# Nanobody design against Microbacterium adenine phosphoribosyltransferase

Target, adenine phosphoribosyltransferase from Microbacterium: MDETPGIPETYTAQMGSQHVTLPVIPVSEDLSIALMMVIDQPVSVIETAGRELAAHFAGAAPDIVVAPATLGIPVAIEVTRALGLDDYVILQKTRKVHLGDALEAPVHAITSTSSASLLLDRARLDDIRGRRVLFVDDVISTGSSSGAALALLEQAGADIVGVGALLAEGDGWPDALASYADRLFALGRIPLFPR

Starting nanobody, numbered sequentially along the chain: EVQLVESGGGLVRAGGSLRLSCAASLRDPDYIIRLMGWFRQDPGKEREFVAAIIMAYGYTSYPDSVKGRFTISKDNARNAVYLQMNNLKPEDTAVYYCAVRAGRTGRSGRGLYWGQGTQVTVSS

Here is the predicted structure of the unmutated complex.
């Protein structure tokens, strides 16, 4: 037998009122994941998810939605719409100097690093400082990236009133986000698939 | 920039019903009412979310404590919302505040405009 028992080709996740079938793909010698690509989902799926995530946080009365680039952007848009807000803030990845030196055009591709480096545009500081911030993302996995984003927002003076995701993956995020445990919510859970 | 008129509170026996109303007046004709809703507050406690409706889309939100018993509805022509509260319980006793998010296109207003509150008392 060449296949490992217990690692399916797909995983169907509950995501609020919806079910999404995700491919299970290897990401290392020891791990497979159920891959949630928000950018490949129908508009109706993300609109419904955003509405349901916003409904959970409506009582916190957030002033502004913040999400990281890139897959958090569709989530931020639909959550913002469903909260009756009209703008949002995107945390961008660290720009290398040689990539950032081409600043003649609109947003250039953000380079990723092995570390979860995120940037808050200084022009948006007044939208964050002293405001009730709802942070959202597509998937929270280890919580390391979310934790870095939240630390940056707190440094900017945000009042973090919620931390939301479409899906929470694995078991690492509760420890990484322990200080937000009372205001953290995901529409669904997905397991890791050890190999 | 937003004036709110609330009505419909009062005393009712457990199991009864009340209907709250809130109408918003905008001083700036370019303002858009985006969200209207209700919070409630017991003395010495923080305000608790009760219901909200997005005026453009009709999306509604409720906490589990009132879901199935309370229904929010809107009238865009009057900039008004209504909260139908059925099967009322003593724990629903509170001051109910209308809340409104409004602003111009682009950077929407942050935070909520609040009404003066209307008392709802549910006797056992």
């Amino acid at each position: 037998m060449d296949e490992t028992p217990g690692i399916p080709e797909t995983y169907t996740a509950q995501m609020g009122s919806q079910h999404v079938t995700l491919p299970v793909i290897p990401v290392s010698e020891d791990l497979s994941i159920a891959l949630m690509m928000v950018i490949d989902q129908p508009v109706s799926v993300i609109e419904t998810a955003g509405r349901e995530l916003a409904a959970h946080f409506a009582g916190a009365a957030p002033d502004i939605v913040v999400a990281p680039a890139t897959l958090g952007i569709p989530v931020a848009i639909e959550v913002t719409r469903a909260l009756g807000l009209d703008d949002y803030v995107i945390l961008q990845k660290t720009r290398k100097v040689h990539l950032g030196d081409a600043l003649e055009a609109p947003v250039h591709a953000i380079t990723s690093t092995s570390s979860a480096s995120l940037l808050l545009d200084r022009a948006r500081l007044d939208d964050i400082r002293g405001r009730r911030v709802l942070f959202v993302d597509d998937v929270i996995s280890t919580g390391s990236s979310s934790g870095a984003a939240l630390a940056l927002l707190e440094q900017a003076g945000a009042d973090i009133v919620g931390v939301g995701a479409l899906l929470a993956e694995g078991d690492g995020w509760p420890d990484a986000l322990a200080s937000y445990a009372d205001r953290l919510f995901a529409l669904g859970r997905i397991p890791l698939f050890p190999r | 920039e937003v004036q709110l008129v609330e009505s419909g509170g009062g005393l009712v026996r457990a199991g009864g019903s009340l209907r709250l109303s809130c109408a918003a007046s905008l001083r700036d004709p370019d303002y858009i009412i985006r969200l209207m809703g209700w919070f409630r507050q017991d003395p010495g406690k923080e305000r608790e979310f009760v219901a909200a409706i997005i005026m453009a889309y009709g999306y509604t939100s409720y906490p589990d404590s009132v879901k199935g018993r309370f229904t929010i509805s809107k009238d865009n022509a009057r900039n008004a919302v209504y909260l139908q509260m059925n099967n009322l319980k003593p724990e629903d006793t509170a001051v109910y505040y209308c809340a409104v998010r409004a602003g111009r296109t682009g950077r929407s207003g942050r935070g909520l405009y609040w009404g003066q509150g209307t008392q709802v008392t549910v006797s056992s």

All structures and binding outcomes here are computed predictions, not measurements.

## Y59K, G106Y and S108N

The starting nanobody is the first baseline. Its Y59, in CDR2, hydrogen-bonds to target E47 and rests against R51 and A82. In CDR3, G106 and S108 hydrogen-bond to target D86.

Predicted binding deteriorates sharply. The candidate has no reliable pose, so the loss cannot be traced to any one mutation.

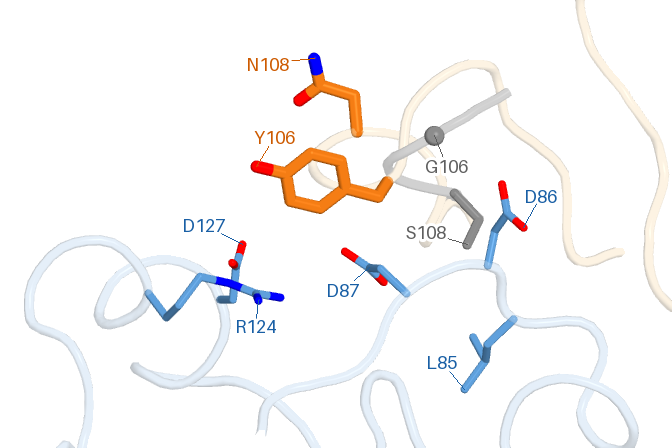
G106Y and S108N, overlaid on the baseline pose near target D86 and D87, with old side chains gray, new ones orange and target residues blue. Dashes in these pictures mark polar contacts in a single prediction; some don't hold up in repeat predictions, and the text doesn't count them.

## I54V

I54, in CDR2, lies against A82 and L83 at the end of a target helix.

The I54V variant is predicted to bind far better and becomes the baseline. V54 meets target G84, which binder R34 leaves, and binder S108 gains a hydrogen bond to target D87. Valine is still hydrophobic but shorter, which may let the nanobody settle more snugly against this loop.

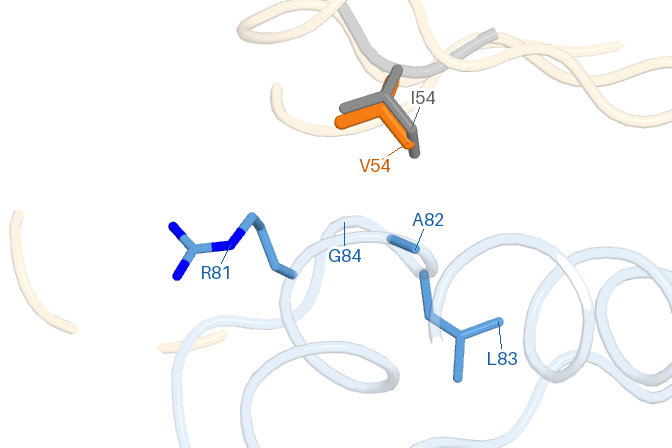
I54V beside target A82, L83 and G84.

## R101L and S108Y

In CDR3, R101 forms a salt bridge with target D63, hydrogen-bonds to the P62 backbone and leans on L85. S108 hydrogen-bonds to target D86 and D87.

The modelled grip loosens greatly, and no dependable pose emerges. Leucine cannot make a salt bridge and tyrosine may crowd the serine's site, but this candidate does not separate the effects.

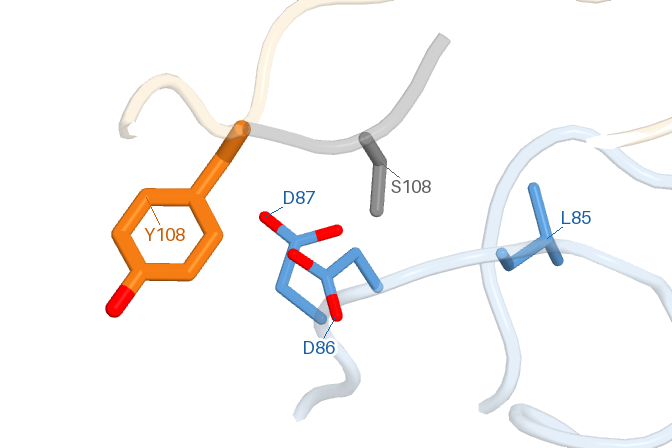
S108Y, overlaid on the baseline pose near target L85, D86 and D87.

## R101H

This mutation alone replaces the arginine that reaches target P62, D63 and L85.

Computed binding falls far below the baseline. H101 hydrogen-bonds to D63, but the salt bridge and the P62 and L85 contacts disappear. Binder R34 also gives up its salt bridge with target D86 and moves to G84. Histidine, shorter and mostly uncharged, probably cannot supply the reach and charge this acidic site favors.

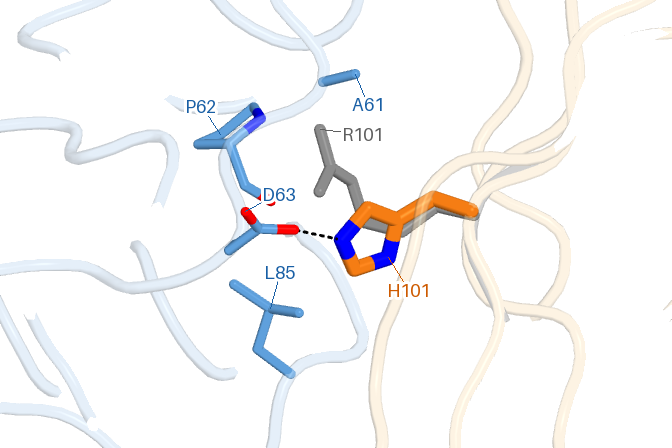
R101H near target P62, D63 and L85, with the old binder overlaid on the new pose.

## I33V and R107K

Neither I33 in CDR1 nor R107 in CDR3 contacts the target consistently in the baseline.

This variant is expected to bind better and becomes the baseline. V33 makes no steady contact, and K107 only grazes target D86 and D87. Lysine keeps a positive charge near these acids, but the contacts do not explain the gain or credit either mutation.

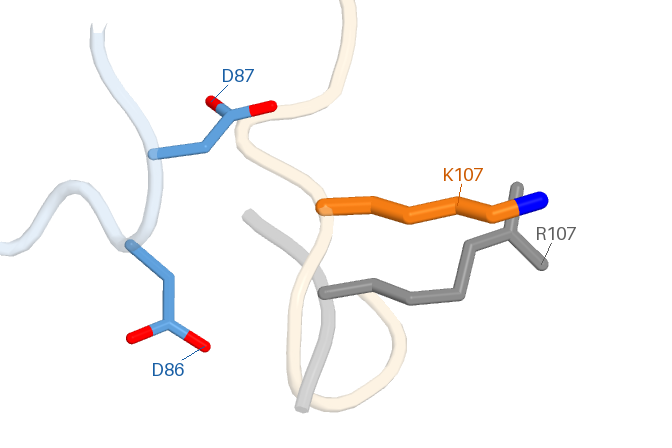
R107K beside target D86 and D87.

## L35W, Y59W and S61W

L35, in CDR1, brushes target L83. In CDR2, Y59 hydrogen-bonds to target E47, and S61 sits against A55 on the same helix.

The predicted hold weakens greatly. W35 makes only glancing contact. W59 reaches target R81 but loses the E47 bond, while W61 spreads onto A58. Binder framework residues F39 and F49 lose target G59 and A58, respectively, suggesting that the added bulk props the nanobody away from the helix.

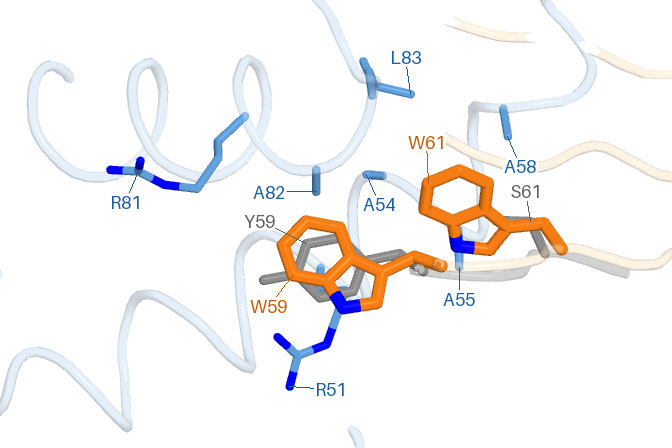
Y59W and S61W near target R51, A55, A58, R81 and A82.

## S108A and R110E

S108 rests on target L85 and hydrogen-bonds to D87. R110, also in CDR3, lies against target R131 despite their like charges.

Modelled binding deteriorates severely. A108 touches D87 without hydrogen bonds, and E110 merely skims target G84 to D86 instead of pairing with R131. Binder G111 and L112 lose target D63 and A61. Both the missing hydroxyl and a new negative charge among aspartates could contribute.

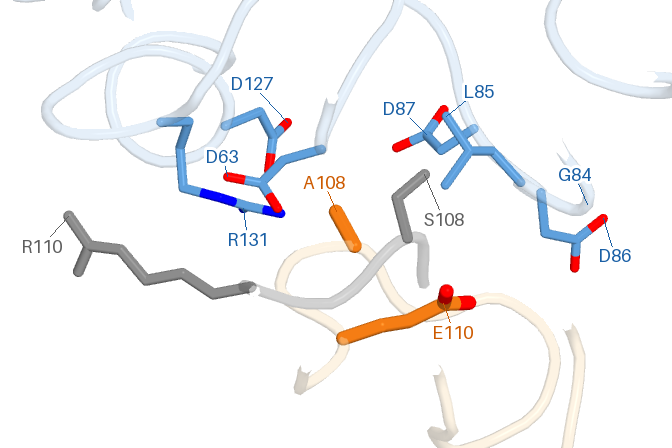
S108A and R110E near target D86, D87 and R131.

## S61T and G109N

S61 contacts target A55, while G109 in CDR3 lightly touches target D63 and R131.

The candidate is predicted to bind less well. T61 adds contact with target A58, but N109 has no steady partner. Binder G106 and S108 lose backbone hydrogen bonds to target D86 and D87, and F39 leaves target G59. Replacing the flexible glycine may distort CDR3, though the threonine could also be responsible.

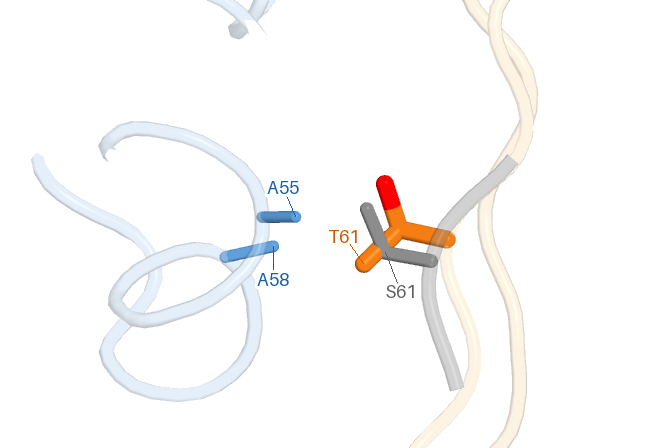
S61T beside target A55 and A58.

## Y59L, S61M and L112F

Y59 bonds to target E47, S61 meets target A55, and L112 in CDR3 rests on target A61.

The computed grip loosens and the pose shifts. L59 keeps target R51 and A82 but cannot bond to E47. M61 extends across R51, A54, A55 and A82, and F112 stays on A61. Binder R101 loses its salt bridge with target D63. The extra hydrophobic contact apparently fails to repay the lost polar interactions.

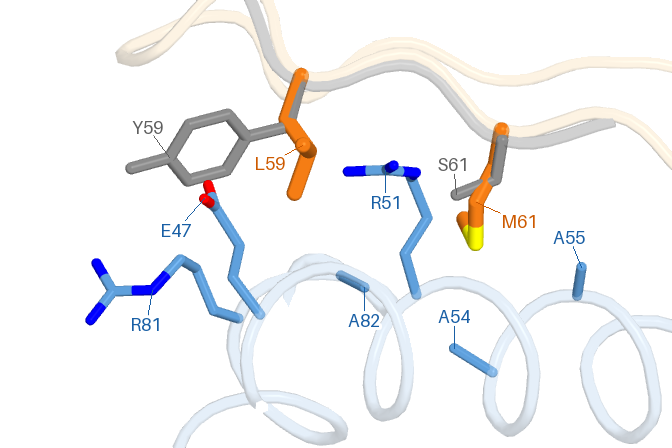
Y59L and S61M near target E47, R51, A55 and A82, with the old binder overlaid on the new pose.

## T105Y

T105, in CDR3, makes only faint contact with target D86.

Predicted binding holds about steady, and the baseline is retained. Y105 touches D86 just as lightly, while binder F39 loses target G59. The position seems peripheral enough to accept a ring without benefiting from it.

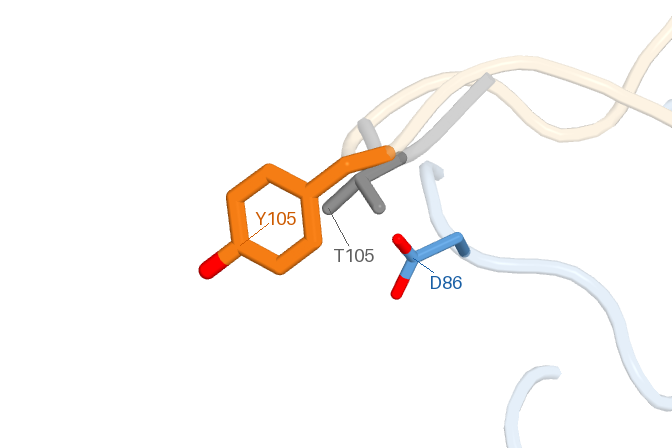
T105Y beside target D86.

## Y59W

Here the tyrosine that bonds to target E47 and lies against R51 and A82 is replaced alone.

The variant is expected to bind less well. W59 touches all those residues and R81 too, but makes no hydrogen bond to E47. A well-placed hydroxyl therefore seems to matter more than a larger ring. The steeper drop with three tryptophans suggests that L35W, S61W or both added a cost.

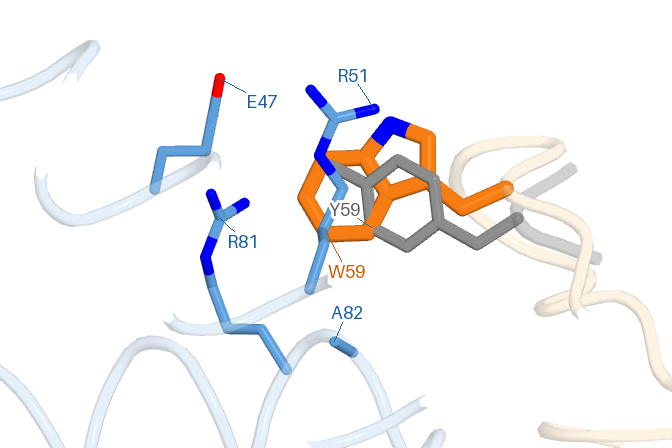
Y59W among target E47, R51, R81 and A82.

## R101Q and L112V

R101 holds target D63 through a salt bridge and touches P62 and L85. L112 covers target A61.

The modelled hold becomes far weaker. Q101 hydrogen-bonds to D63 and the A61 and P62 backbone, but lacks the charge and the L85 contact. V112 hardly reaches A61, and binder S108 loses backbone bonds with target D87. As with histidine, neutral hydrogen bonds seem a poor substitute for arginine, although L112V may share the blame.

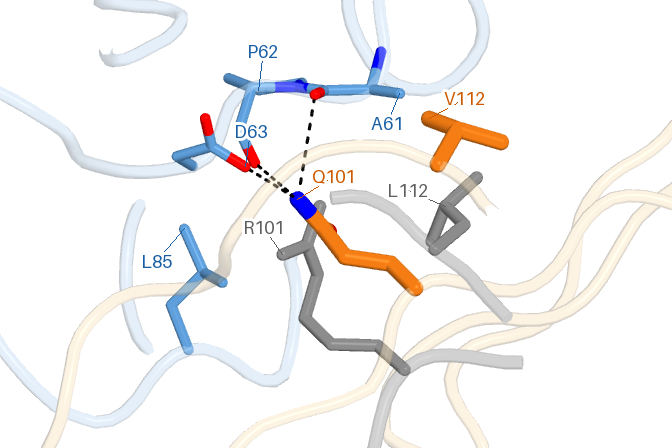
R101Q and L112V near target A61, P62, D63 and L85.

## D30T, G103S and T105Y

D30 in CDR1 and G103 in CDR3 have no stable target contact, and T105 grazes target D86.

Predicted binding improves, and this candidate becomes the baseline. The mutated positions gain no contacts, but binder R110 now hydrogen-bonds to the backbone of target D126. Since T105Y alone changed little, the gain probably needs D30T, G103S or a combination. Removing a negative charge or stiffening CDR3 might help, but neither is isolated.

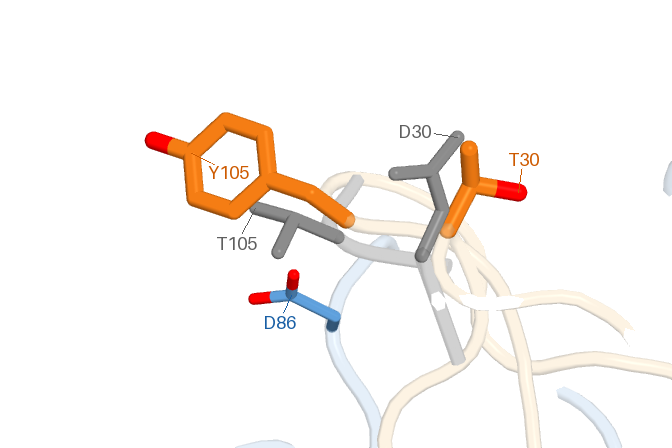
T105Y and D30T, with target D86 drawn.

## S108Y

S108 nestles against target L85 and hydrogen-bonds to the D86 backbone and to both the backbone and side chain of D87.

The S108Y variant is predicted to bind far less well. Y108 only brushes D87, and binder G106, G109 and R110 lose hydrogen bonds to target D86, R131 and D126, respectively. The ring is probably too large for the site and displaces the surrounding loop.

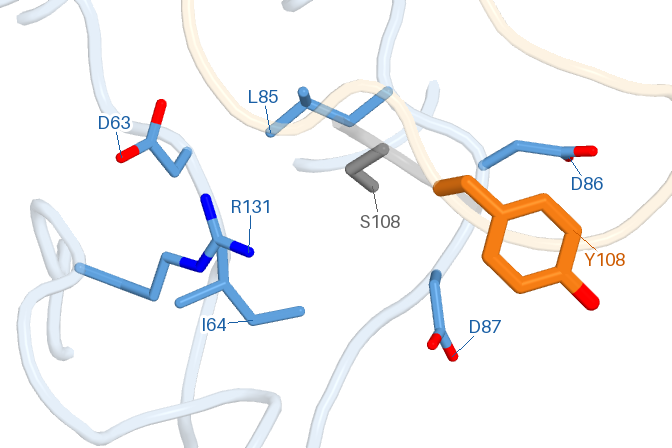
S108Y near target L85, D86, D87 and R131.

## R101W and S108G

R101 engages target A61 to D63 and L85, while S108 engages target L85 to D87.

The computed grip slackens drastically, leaving no trustworthy pose. Tryptophan lacks arginine's charge and glycine lacks serine's hydroxyl. The loss agrees with the other replacements at these positions but cannot be divided between them.

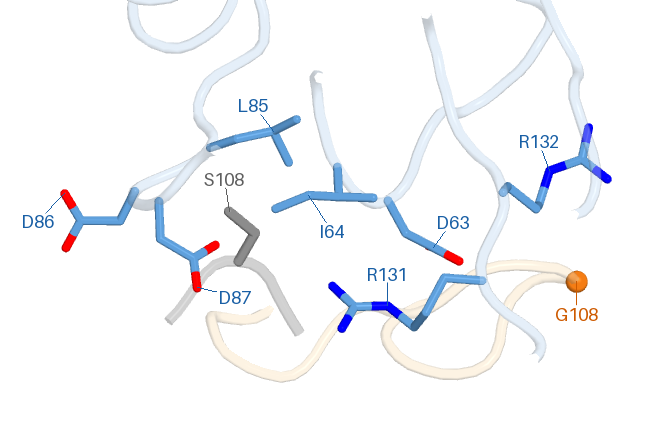
S108G, overlaid on the baseline pose near target L85, D86 and D87.

## G106P

G106 hydrogen-bonds through its backbone to target D86.

Modelled binding declines. P106 loses that bond and just skims target D87. Binder G109, R110 and L112 lose their links to target R131, D126 and A61, and binder K107 comes close to the like-charged target R124. Proline has no backbone NH and restricts the chain, either of which could unsettle CDR3.

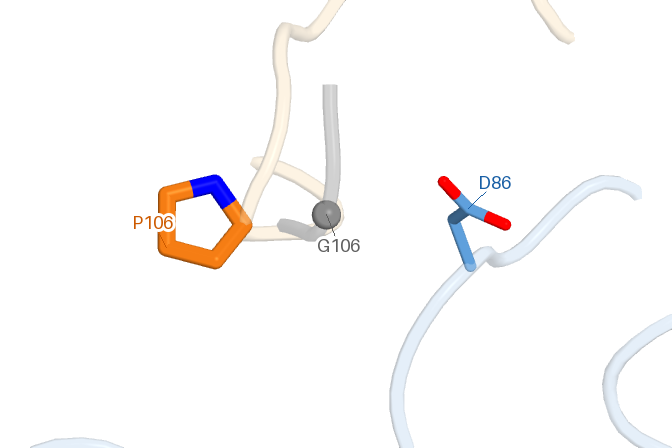
G106P beside target D86.

## The final design

The best design carries D30T, I33V, I54V, G103S, T105Y and R107K. It is predicted to bind far better than the start, with a confidently modelled interface.

Final sequence: EVQLVESGGGLVRAGGSLRLSCAASLRDPTYIVRLMGWFRQDPGKEREFVAAIVMAYGYTSYPDSVKGRFTISKDNARNAVYLQMNNLKPEDTAVYYCAVRASRYGKSGRGLYWGQGTQVTVSS

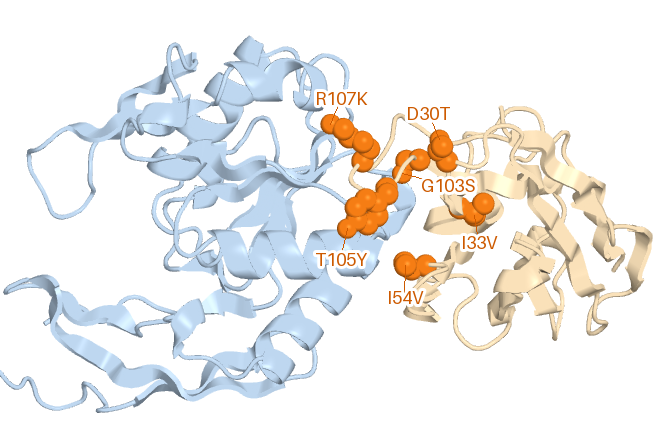
The final complex, with the target pale blue, the binder pale orange and side chains that differ from the start as orange spheres.

## What the predictions favor

On the target's acidic loops, the predictions favor positive charge and compact hydrogen-bonding residues. Binder R101 pairs with target D63, and binder R34 with target D86. A small polar serine at 108 fits against target L85 to D87, while binder G106, G109 and G111 bond through their backbones to target D86, R131 and D63. Binder R110 reaches target D126, and L112 covers target A61.

Along the target helices, they favor modest size: valine at binder position 54 beside target L83 and G84, serine at 61 against A55, and tyrosine at 59 to bond with E47. Binder F49 and Y57 add aromatic contact with target A58 and G59, and with R81, respectively.

The predictions argue against removing the charge at binder position 101, bulk at 108, proline at 106 and losing the hydroxyl at 59. Larger residues at 61 and glutamate at 110 also look unfavorable, though they appear only alongside other mutations. Added contact area does not appear to compensate for a lost salt bridge or hydrogen bond.